Engineer: The target is an Lrp/AsnC family transcriptional regulator from Actinomadura syzygii: MVRAYVLIQVGTGEVLAHRAAIARVDGVVAVSAVVGPYDAIGLVEADTLDGLERITVEGIQAVAGVTRTITCPVRGSGTAIETSHRMTRRTPTEPPATAQTA

The starting design is an antibody Fv: VH: QVHLVQSGAEVKEPGSSVTVSCKASGGSSSTYARSWVRQAPGQGLEWMGGIIPSRGITTSAQRFQGRVTFTADESTTTVYMDLSSLRSDDTAVYYCARTKFYYEGLFDSPTHDGFESWGQGTLVTVSS VL: EIVMTQSPATLSLSSGERATLSCRASRSVDNKLAWYQQKPGQAPRLLIYDASSLKTGFSARFAGSGSGTEFTLTISSLQSEDSAIYYCQQYLDSSSYTFGQGTKVEIK

In silico complex, binder last:
């Protein structure tokens, strides 16, 4: 799994009107409205670097109003260590009972 | 195109347990939640709970708490539902379903847009 | 939990007629409402989300409307392939997703 922050510019500057549409793009985990030269920062996750580019180009950039994106891959994301930490999946251990959404 | 493929039909004795698996073919994404919905013969749909594998978050519907467990194996894109202490009114078709989750704000709970993909269903029959 | 109530239980119409299905929530669910179509022996299919957004792959003959507690699914010109059971579902309360009991649509 690879992670990136994506800086997102909206032509009207009205990021609140477009945030939900951006957040619904497959692979987009979160979208935060920000103050600065860009209007929002998205958190994106993909299996590969090619997948990351597809999410940004075919997904985020296709949302009406989005004019520019800059993709900032997270250093060290995509290492195999992530899979070794997912011991709660197919194991005969007690499940957590604290989740609210799923 | 994503396809959810479930394990085959099962016949169980009262008091036993069942495990139903659901594999997503066509790849995986960390932004998907998997849910389980059952349908007794001739009846409507009942949500049982689900899991967000990438976050290790599970939720069980109140009426199944203590009897249902959800687990995942992300290396095989497979989720599992374990239902224990089976009784005759647990006879149903068990569906797995998938939805995209996302966060709209820094401290918000995740949300989604309904169950967009469904498995073929698994009939579990609990003999009386 | 939020109770979803659908009416009518069965809707029998001729081909080409306009079908109107109602769904009522016991509390406001804002626009967090979905409609599903289920044909015999098949899994449900997501038809409408966010109360009015039509899922890709369905004809524009289907339209969803409403918000809060009152919702409507309309089929503008009923076709034989539209015979199915239709379920509404709220997803505002993420700890207890609930479905309506269904409306069966059939062609005379």
């Amino acid at each position: 799994m690879v992670r990136a922050y994506v800086l997102i510019q909206v032509g009207t500057g009205e990021v609140l009107a477009h945030r939900a549409a951006i957040a619904r793009v497959d692979g987009v985990v979160a979208v935060s409205a920000v103050v600065g030269p860009y209007d929002a920062i998205g958190l994106v996750e993909a299996d590969t670097l090619d997948g990351l580019e597809r999410i940004t180009v075919e997904g985020i950039q296709a949302v009406a109003g989005v004019t520019r994106t800059i993709t900032c891959p997270v250093r060290g994301s995509g290492t195999a260590i992530e899979t070794s930490h997912r011991m709660t999946r197919r194991t005969p251990t007690e499940p957590p009972a604290t989740a609210q959404t799923a | 195109q994503v396809h959810l493929v479930q394990s085959g039909a099962e016949v169980k004795e009262p008091g036993s347990s069942v495990t139903v698996s659901c594999k997503a073919s066509g790849g995986s994404s960390s932004t998907y939640a998997r849910s389980w919905v059952r349908q007794a013969p001739g009846q409507g749909l009942e949500w049982m709970g689900g899991i967000i594998p990438s976050r290790g978050i599970t939720t069980s519907a109140q009426r199944f708490q203590g009897r249902v467990t959800f687990t995942a194996d992300e290396s095989t894109t497979t989720v599992y539902m374990d239902l224990s202490s089976l009784r005759s009114d647990d006879t149903a078709v068990y569906y797995c379903a998938r939805t995209k989750f996302y966060y709209e704000g820094l401290f918000d709970s995740p949300t989604h847009d309904g169950f967009e993909s469904w498995g073929q269903g698994t009939l579990v029959t609990v003999s009386s | 939990e939020i109770v979803m109530t659908q009416s009518p239980a069965t809707l029998s119409l001729s081909s080409g007629e306009r079908a109107t299905l109602s769904c009522r929530a016991s509390r406001s669910v804002d626009n967090k409402l979905a409609w599903y179509q289920q044909k015999p022996g098949q899994a449900p299919r997501l038809l409408i989300y966010d109360a009015s957004s039509l899922k890709t792959g369905f004809s524009a003959r289907f339209a969803g409307s409403g918000s809060g507690t009152e919702f409507t699914l309309t089929i503008s010109s009923l076709q034989s392939e539209d015979s199915a059971i239709y379920y509404c579902q709220q997803y505002l309360d993420s700890s207890s997703y609930t479905f309506g009991q269904g409306t069966k649509v059939e062609i005379k």

How does it sit?

Analyst: The complexes are modeled, so every structure and outcome is a prediction, not a measurement. Numbering is sequential along each chain.

The heavy chain dominates. Its CDR-H1 lies against the target loop at Asp26 and Gly27, while heavy Ser30 and Arg55 reach target Glu45. CDR-H3 spans the target helix carrying Ala23 and Arg24 and the strand carrying Val29 and Ala30. Light Asp50 forms a salt bridge with target Arg24.

Engineer: Heavy Asp113, in CDR-H3, lies against target Arg24 and also forms a salt bridge with it. Does heavy D113F sacrifice binding strength?

Analyst: No, predicted strength improves greatly. Heavy Phe113 rests against target Ala20, Ala23 and Arg24. The pose shifts, breaking the light Asp50 salt bridge and bringing light Lys55 near the like-charged target Arg24. Covering the helix's nonpolar surface probably outweighs those costs. This candidate becomes the baseline.

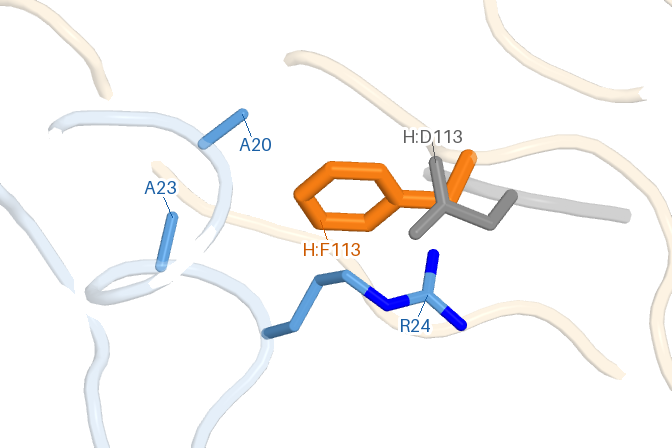
Heavy D113F is shown with the old side chain gray, the new one orange, and target Ala20, Ala23 and Arg24 blue. Here and below, any dashes link polar atoms that lie close in one sampled model; the text counts only contacts that most of the models share.

Engineer: Heavy Arg55, in CDR-H2, forms a salt bridge with target Glu45. Evaluate heavy R55K: better binder, worse binder, or equivalent?

Analyst: A far worse binder, by prediction. No reliable pose emerges, so its contacts are uncertain. Lysine keeps the charge, which suggests that arginine's reach or broad guanidinium group matters.

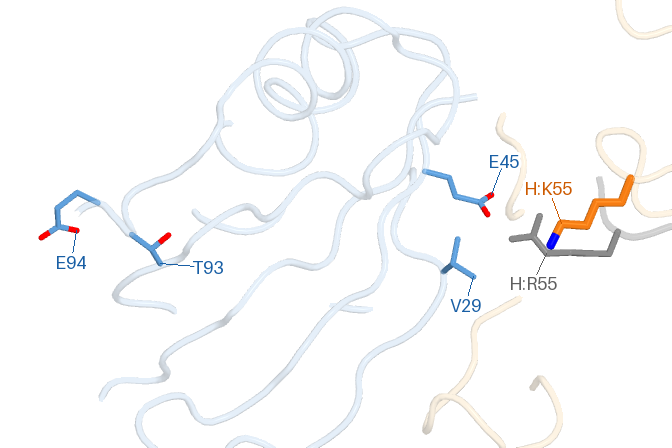
Heavy R55K is shown with target Val29, Glu45, Thr93 and Glu94.

Engineer: Heavy Lys100, in CDR-H3, hydrogen bonds to the backbone of target Ala23 and Val28. Tag heavy K100H as better, worse or a tie.

Analyst: Worse, by a large predicted margin. The candidate cannot be placed with confidence. Histidine is shorter and mostly neutral, so it probably cannot replace lysine's charged tip among those backbone carbonyls.

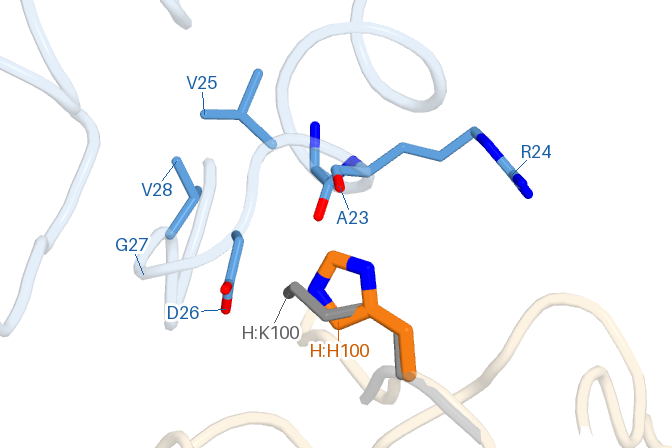
Heavy K100H is laid onto the earlier design's pose, beside target Ala23 through Val28.

Engineer: Heavy Tyr103, in CDR-H3, pairs backbone to backbone with target Val29 and Val31, and leans on target Val29, Ala30 and Pro95. I'm deciding whether to order heavy Y103K. Does it bind better or worse than the baseline?

Analyst: Worse; predicted binding drops sharply. The backbone pairing survives, but packing shrinks to target Ala30, and heavy Thr31 loses its hydrogen bond to target Asp26. The ring seems to provide a nonpolar face that flexible lysine lacks.

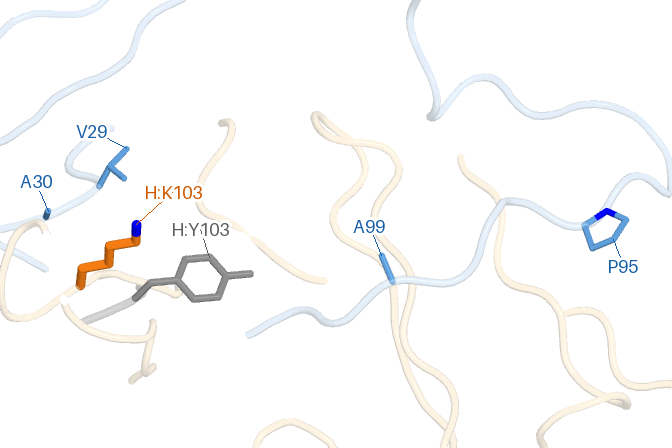
Heavy Y103K is shown with target Val29, Ala30, Pro95 and Ala99.

Engineer: Heavy Gly105, in CDR-H3, only grazes target Ser32. Does heavy G105N compromise recognition of the target?

Analyst: No, predicted recognition improves. The asparagine makes no lasting target contact, but the pose shifts and heavy Leu106 settles against target Ala30. The benefit may be indirect, with the loss of flexible glycine favoring a useful loop shape. The mutation joins the baseline.

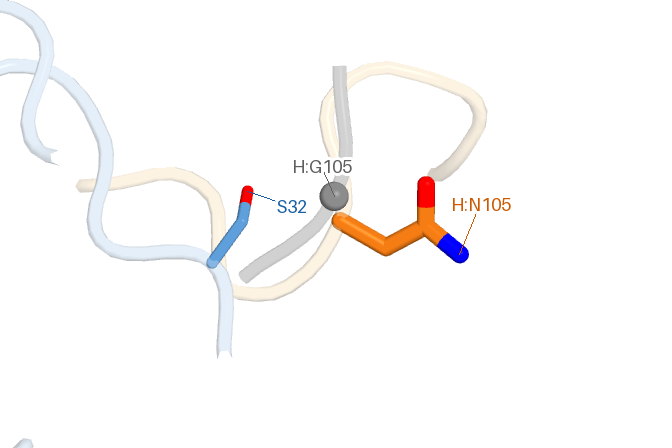
Heavy G105N is shown with target Ser32.

Engineer: Heavy Ser30, in CDR-H1, hydrogen bonds to target Glu45. Does heavy S30R sacrifice binding strength?

Analyst: No, modeled strength improves. Heavy Arg30 forms a salt bridge with target Glu45 and lies against target Met1. A long cationic side chain likely helps by complementing the acid while adding packing. This candidate is the new baseline.

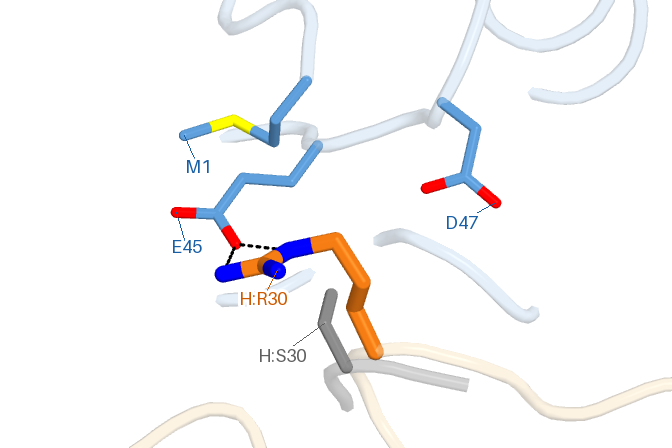
Heavy S30R is shown with target Met1, Glu45 and Asp47.

Engineer: Next door, heavy Thr31 hydrogen bonds to target Asp26 and the Gly27 backbone, and nestles against target Gly27 and Val29. Is heavy T31M a better binder, a worse one, or equivalent?

Analyst: A much worse binder in the predictions. Methionine keeps only the target Val29 contact. In the shifted pose, heavy Tyr32 leaves target Asp26 and heavy Arg55 leaves target Val29. This target loop apparently suits a compact hydroxyl-bearing residue.

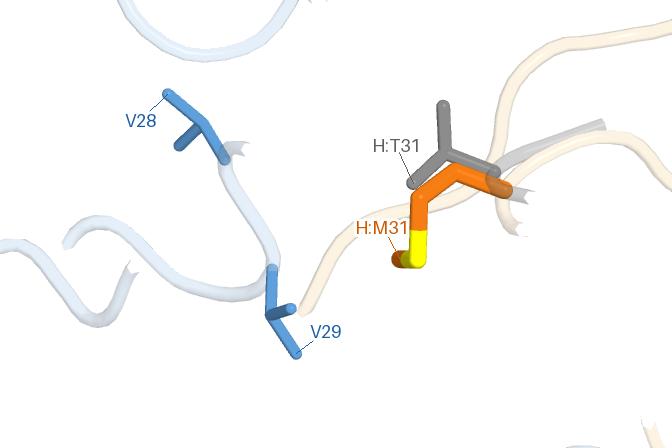
Heavy T31M is shown near target Val28 and Val29, with the old binder laid onto the new pose.

Engineer: In the baseline, heavy Arg55 bridges to target Glu45, touches target Val29 and sits near the like-charged target Arg3. Tag heavy R55V: better, worse or tie.

Analyst: Far worse, as computed. Valine has no stable hold on the target, and heavy Thr31 loses its hydrogen bonds to target Asp26 and Gly27. Any relief from repulsion seems minor beside losing a salt bridge that may also steady CDR-H1.

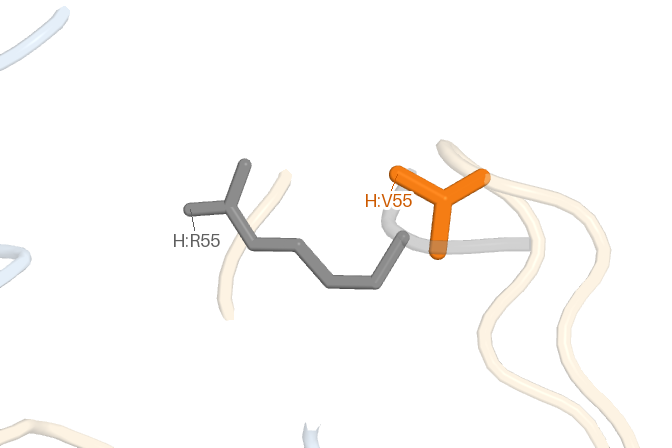
Heavy R55V is shown with the old binder laid onto the new pose and no target residue close enough to draw.

Engineer: Heavy Leu106, in CDR-H3, rests on target Ala30. If I order heavy L106I, should I expect better or worse binding than the baseline?

Analyst: Neither; predicted binding is about the same. Isoleucine only brushes target Ala30, so close packing here appears dispensable. The baseline keeps leucine.

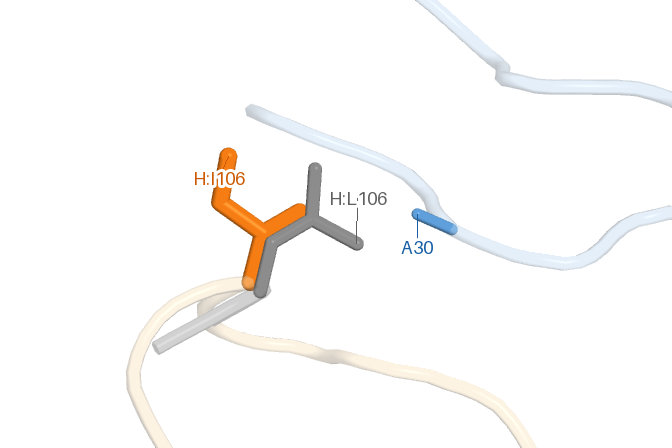
Heavy L106I is shown with target Ala30.

Engineer: Light Tyr49, a framework residue, lies against target Arg24. Does light Y49W compromise recognition?

Analyst: No, modeled recognition is essentially unaffected. Tryptophan contacts the same arginine, suggesting that either aromatic ring offers enough surface. Tyrosine stays.

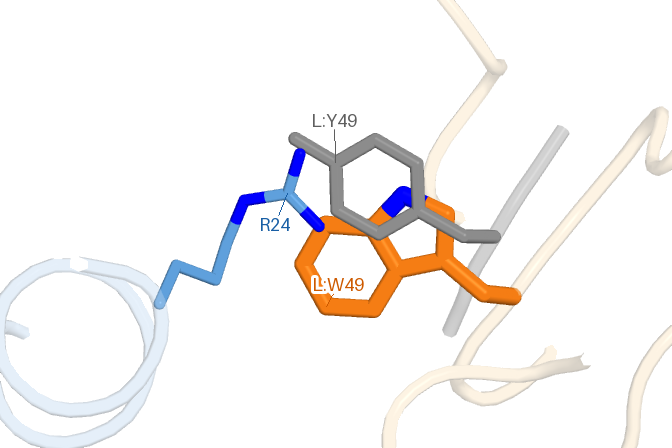
Light Y49W is shown with target Arg24.

Engineer: Heavy Arg30 touches target Met1 and pairs with target Glu45. Does heavy R30N sacrifice binding strength?

Analyst: Yes, predicted strength falls. Asparagine makes only glancing contact with both residues. Like serine, it is short and neutral, which supports the idea that reach and positive charge help here.

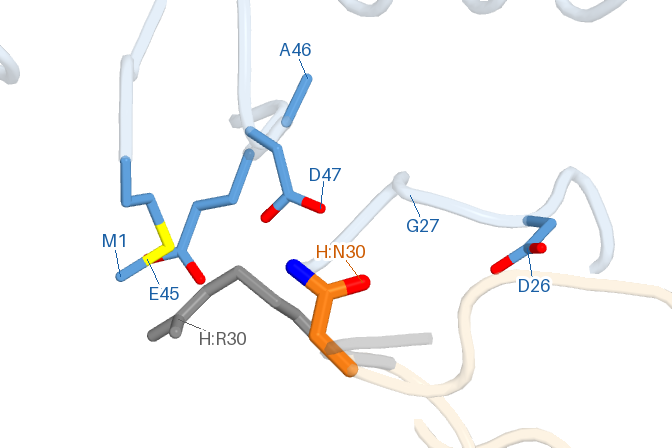
Heavy R30N is shown with target residues including Met1, Asp26, Glu45 and Asp47.

Engineer: Heavy Lys100 still bonds to the backbone of target Ala23 and Val28, and now also leans on target Arg24. Evaluate heavy K100F: better, worse or equivalent?

Analyst: It is predicted to be a far worse binder. The complex has no dependable arrangement. Phenylalanine's ring cannot donate hydrogen bonds and probably fits poorly against these carbonyls.

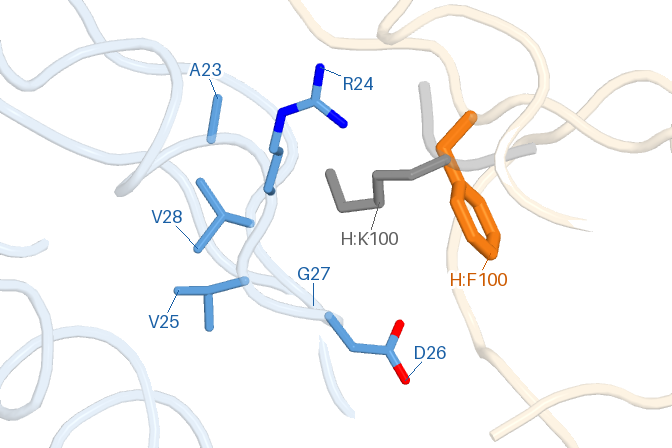
Heavy K100F is shown with target Ala23 through Val28.

Engineer: Heavy K100R replaces that same backbone-binding lysine. Which tag applies: better, worse or tie?

Analyst: Worse, with a large computed drop. Arginine hydrogen bonds to the backbone of target Ala23, Val25 and Val28, but the pose moves, separating heavy Tyr32 from target Asp26 and heavy Arg55 from target Val29. The bulkier tip may satisfy the local site at the expense of neighboring packing.

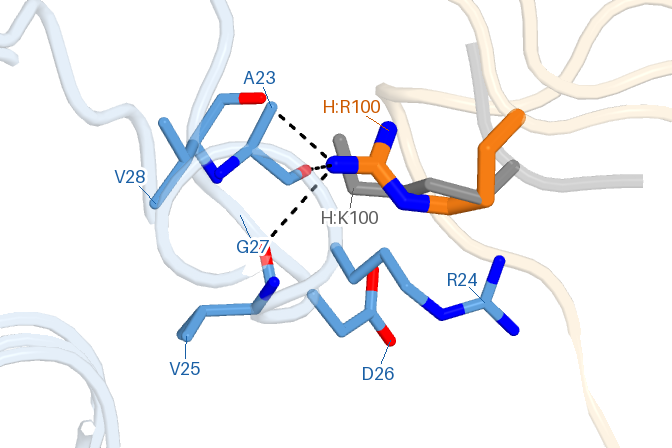
Heavy K100R is shown with target Ala23 through Val28.

Engineer: Heavy Tyr102, in CDR-H3, sits against target Ala23. I'm considering ordering heavy Y102T. Does it bind better or worse than the baseline?

Analyst: Neither; expected binding is about level. Threonine touches target Ala23 and Ala30 and hydrogen bonds to the backbone of the former, while heavy Arg55 loses contact with target Val29. Gains and losses may cancel, and the baseline is unchanged.

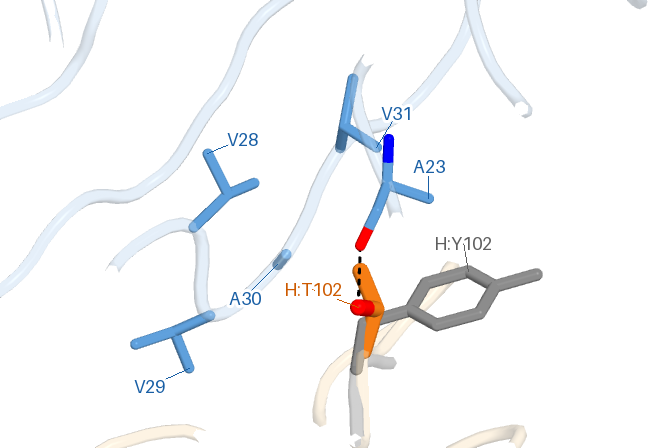
Heavy Y102T is shown with target Ala23 and Val28 through Val31.

Engineer: Light Asp50, in CDR-L2, now only skims target Ala20 and Arg24. Does light D50E compromise recognition?

Analyst: No, predicted recognition is much the same. Glutamate just grazes target Ala20 and does not restore the original salt bridge. The position seems peripheral in this pose, and aspartate stays.

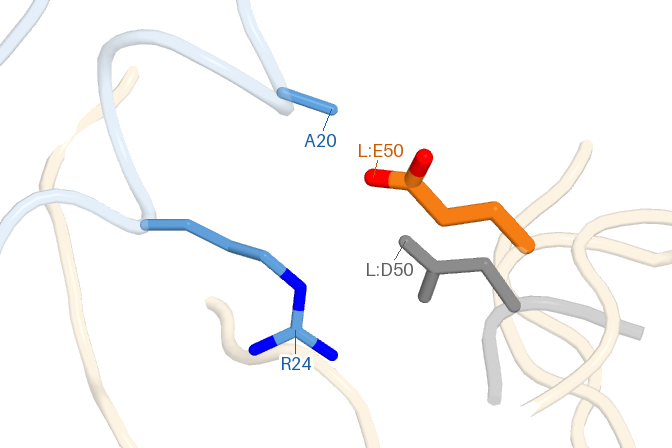
Light D50E is shown with target Ala20 and Arg24.

Engineer: Heavy Phe101, in CDR-H3, has only faint contact with target Val28. Does heavy F101I sacrifice binding strength?

Analyst: Yes, predicted strength falls steeply. Isoleucine has similarly faint contact, so the position's own contacts do not explain it. Elsewhere, heavy Thr31 loses its hydrogen bonds to target Asp26 and Gly27, and heavy Tyr32 leaves target Asp26. The phenylalanine may brace the binder's loops from within.

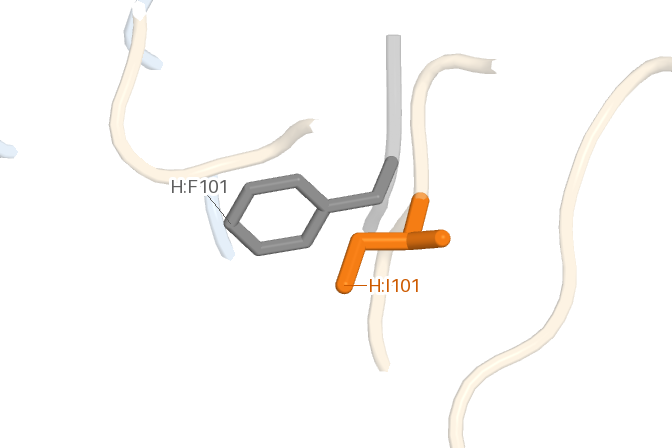
Heavy F101I is shown with no target residue close enough to draw.

Engineer: Which design is best overall?

Analyst: Heavy S30R+G105N+D113F, which has a confidently modeled interface and is predicted to bind far better than the start: VH: QVHLVQSGAEVKEPGSSVTVSCKASGGSSRTYARSWVRQAPGQGLEWMGGIIPSRGITTSAQRFQGRVTFTADESTTTVYMDLSSLRSDDTAVYYCARTKFYYENLFDSPTHFGFESWGQGTLVTVSS VL: EIVMTQSPATLSLSSGERATLSCRASRSVDNKLAWYQQKPGQAPRLLIYDASSLKTGFSARFAGSGSGTEFTLTISSLQSEDSAIYYCQQYLDSSSYTFGQGTKVEIK

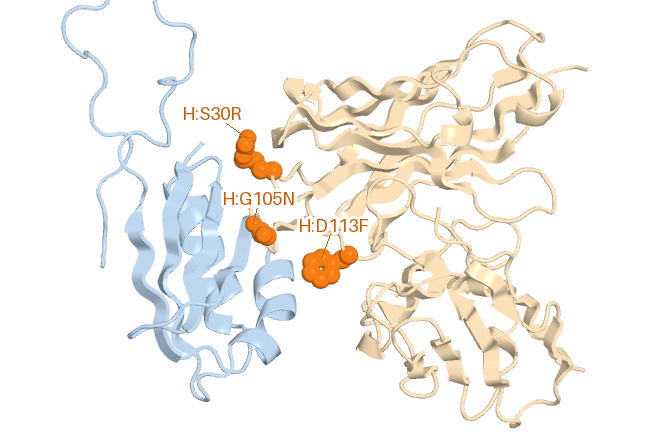
The whole final complex shows the target pale blue, the binder pale orange, and side chains that differ from the start as orange spheres.

Engineer: What does this target want from a binder?

Analyst: The predictions favor a nonpolar ring at heavy 113 against the target helix, and arginines at heavy 30 and 55 to engage target Glu45. They favor lysine specifically at heavy 100 for the backbone of target Ala23 and Val28, a small hydroxyl-bearing residue at heavy 31 for target Asp26 and Gly27, and tyrosine at heavy 103 along the target strand. Heavy Phe101 and Asn105 appear to help indirectly, perhaps through loop shape.

Heavy 102 and 106 and light 49 and 50 tolerate the substitutions tried, without clear gain. The predictions argue against shortening either arginine, putting a long nonpolar residue at heavy 31, or removing the rings at heavy 101 and 103. They also warn against treating lysine and arginine as interchangeable at heavy 55 and 100, where the fit seems to depend on shape as well as charge.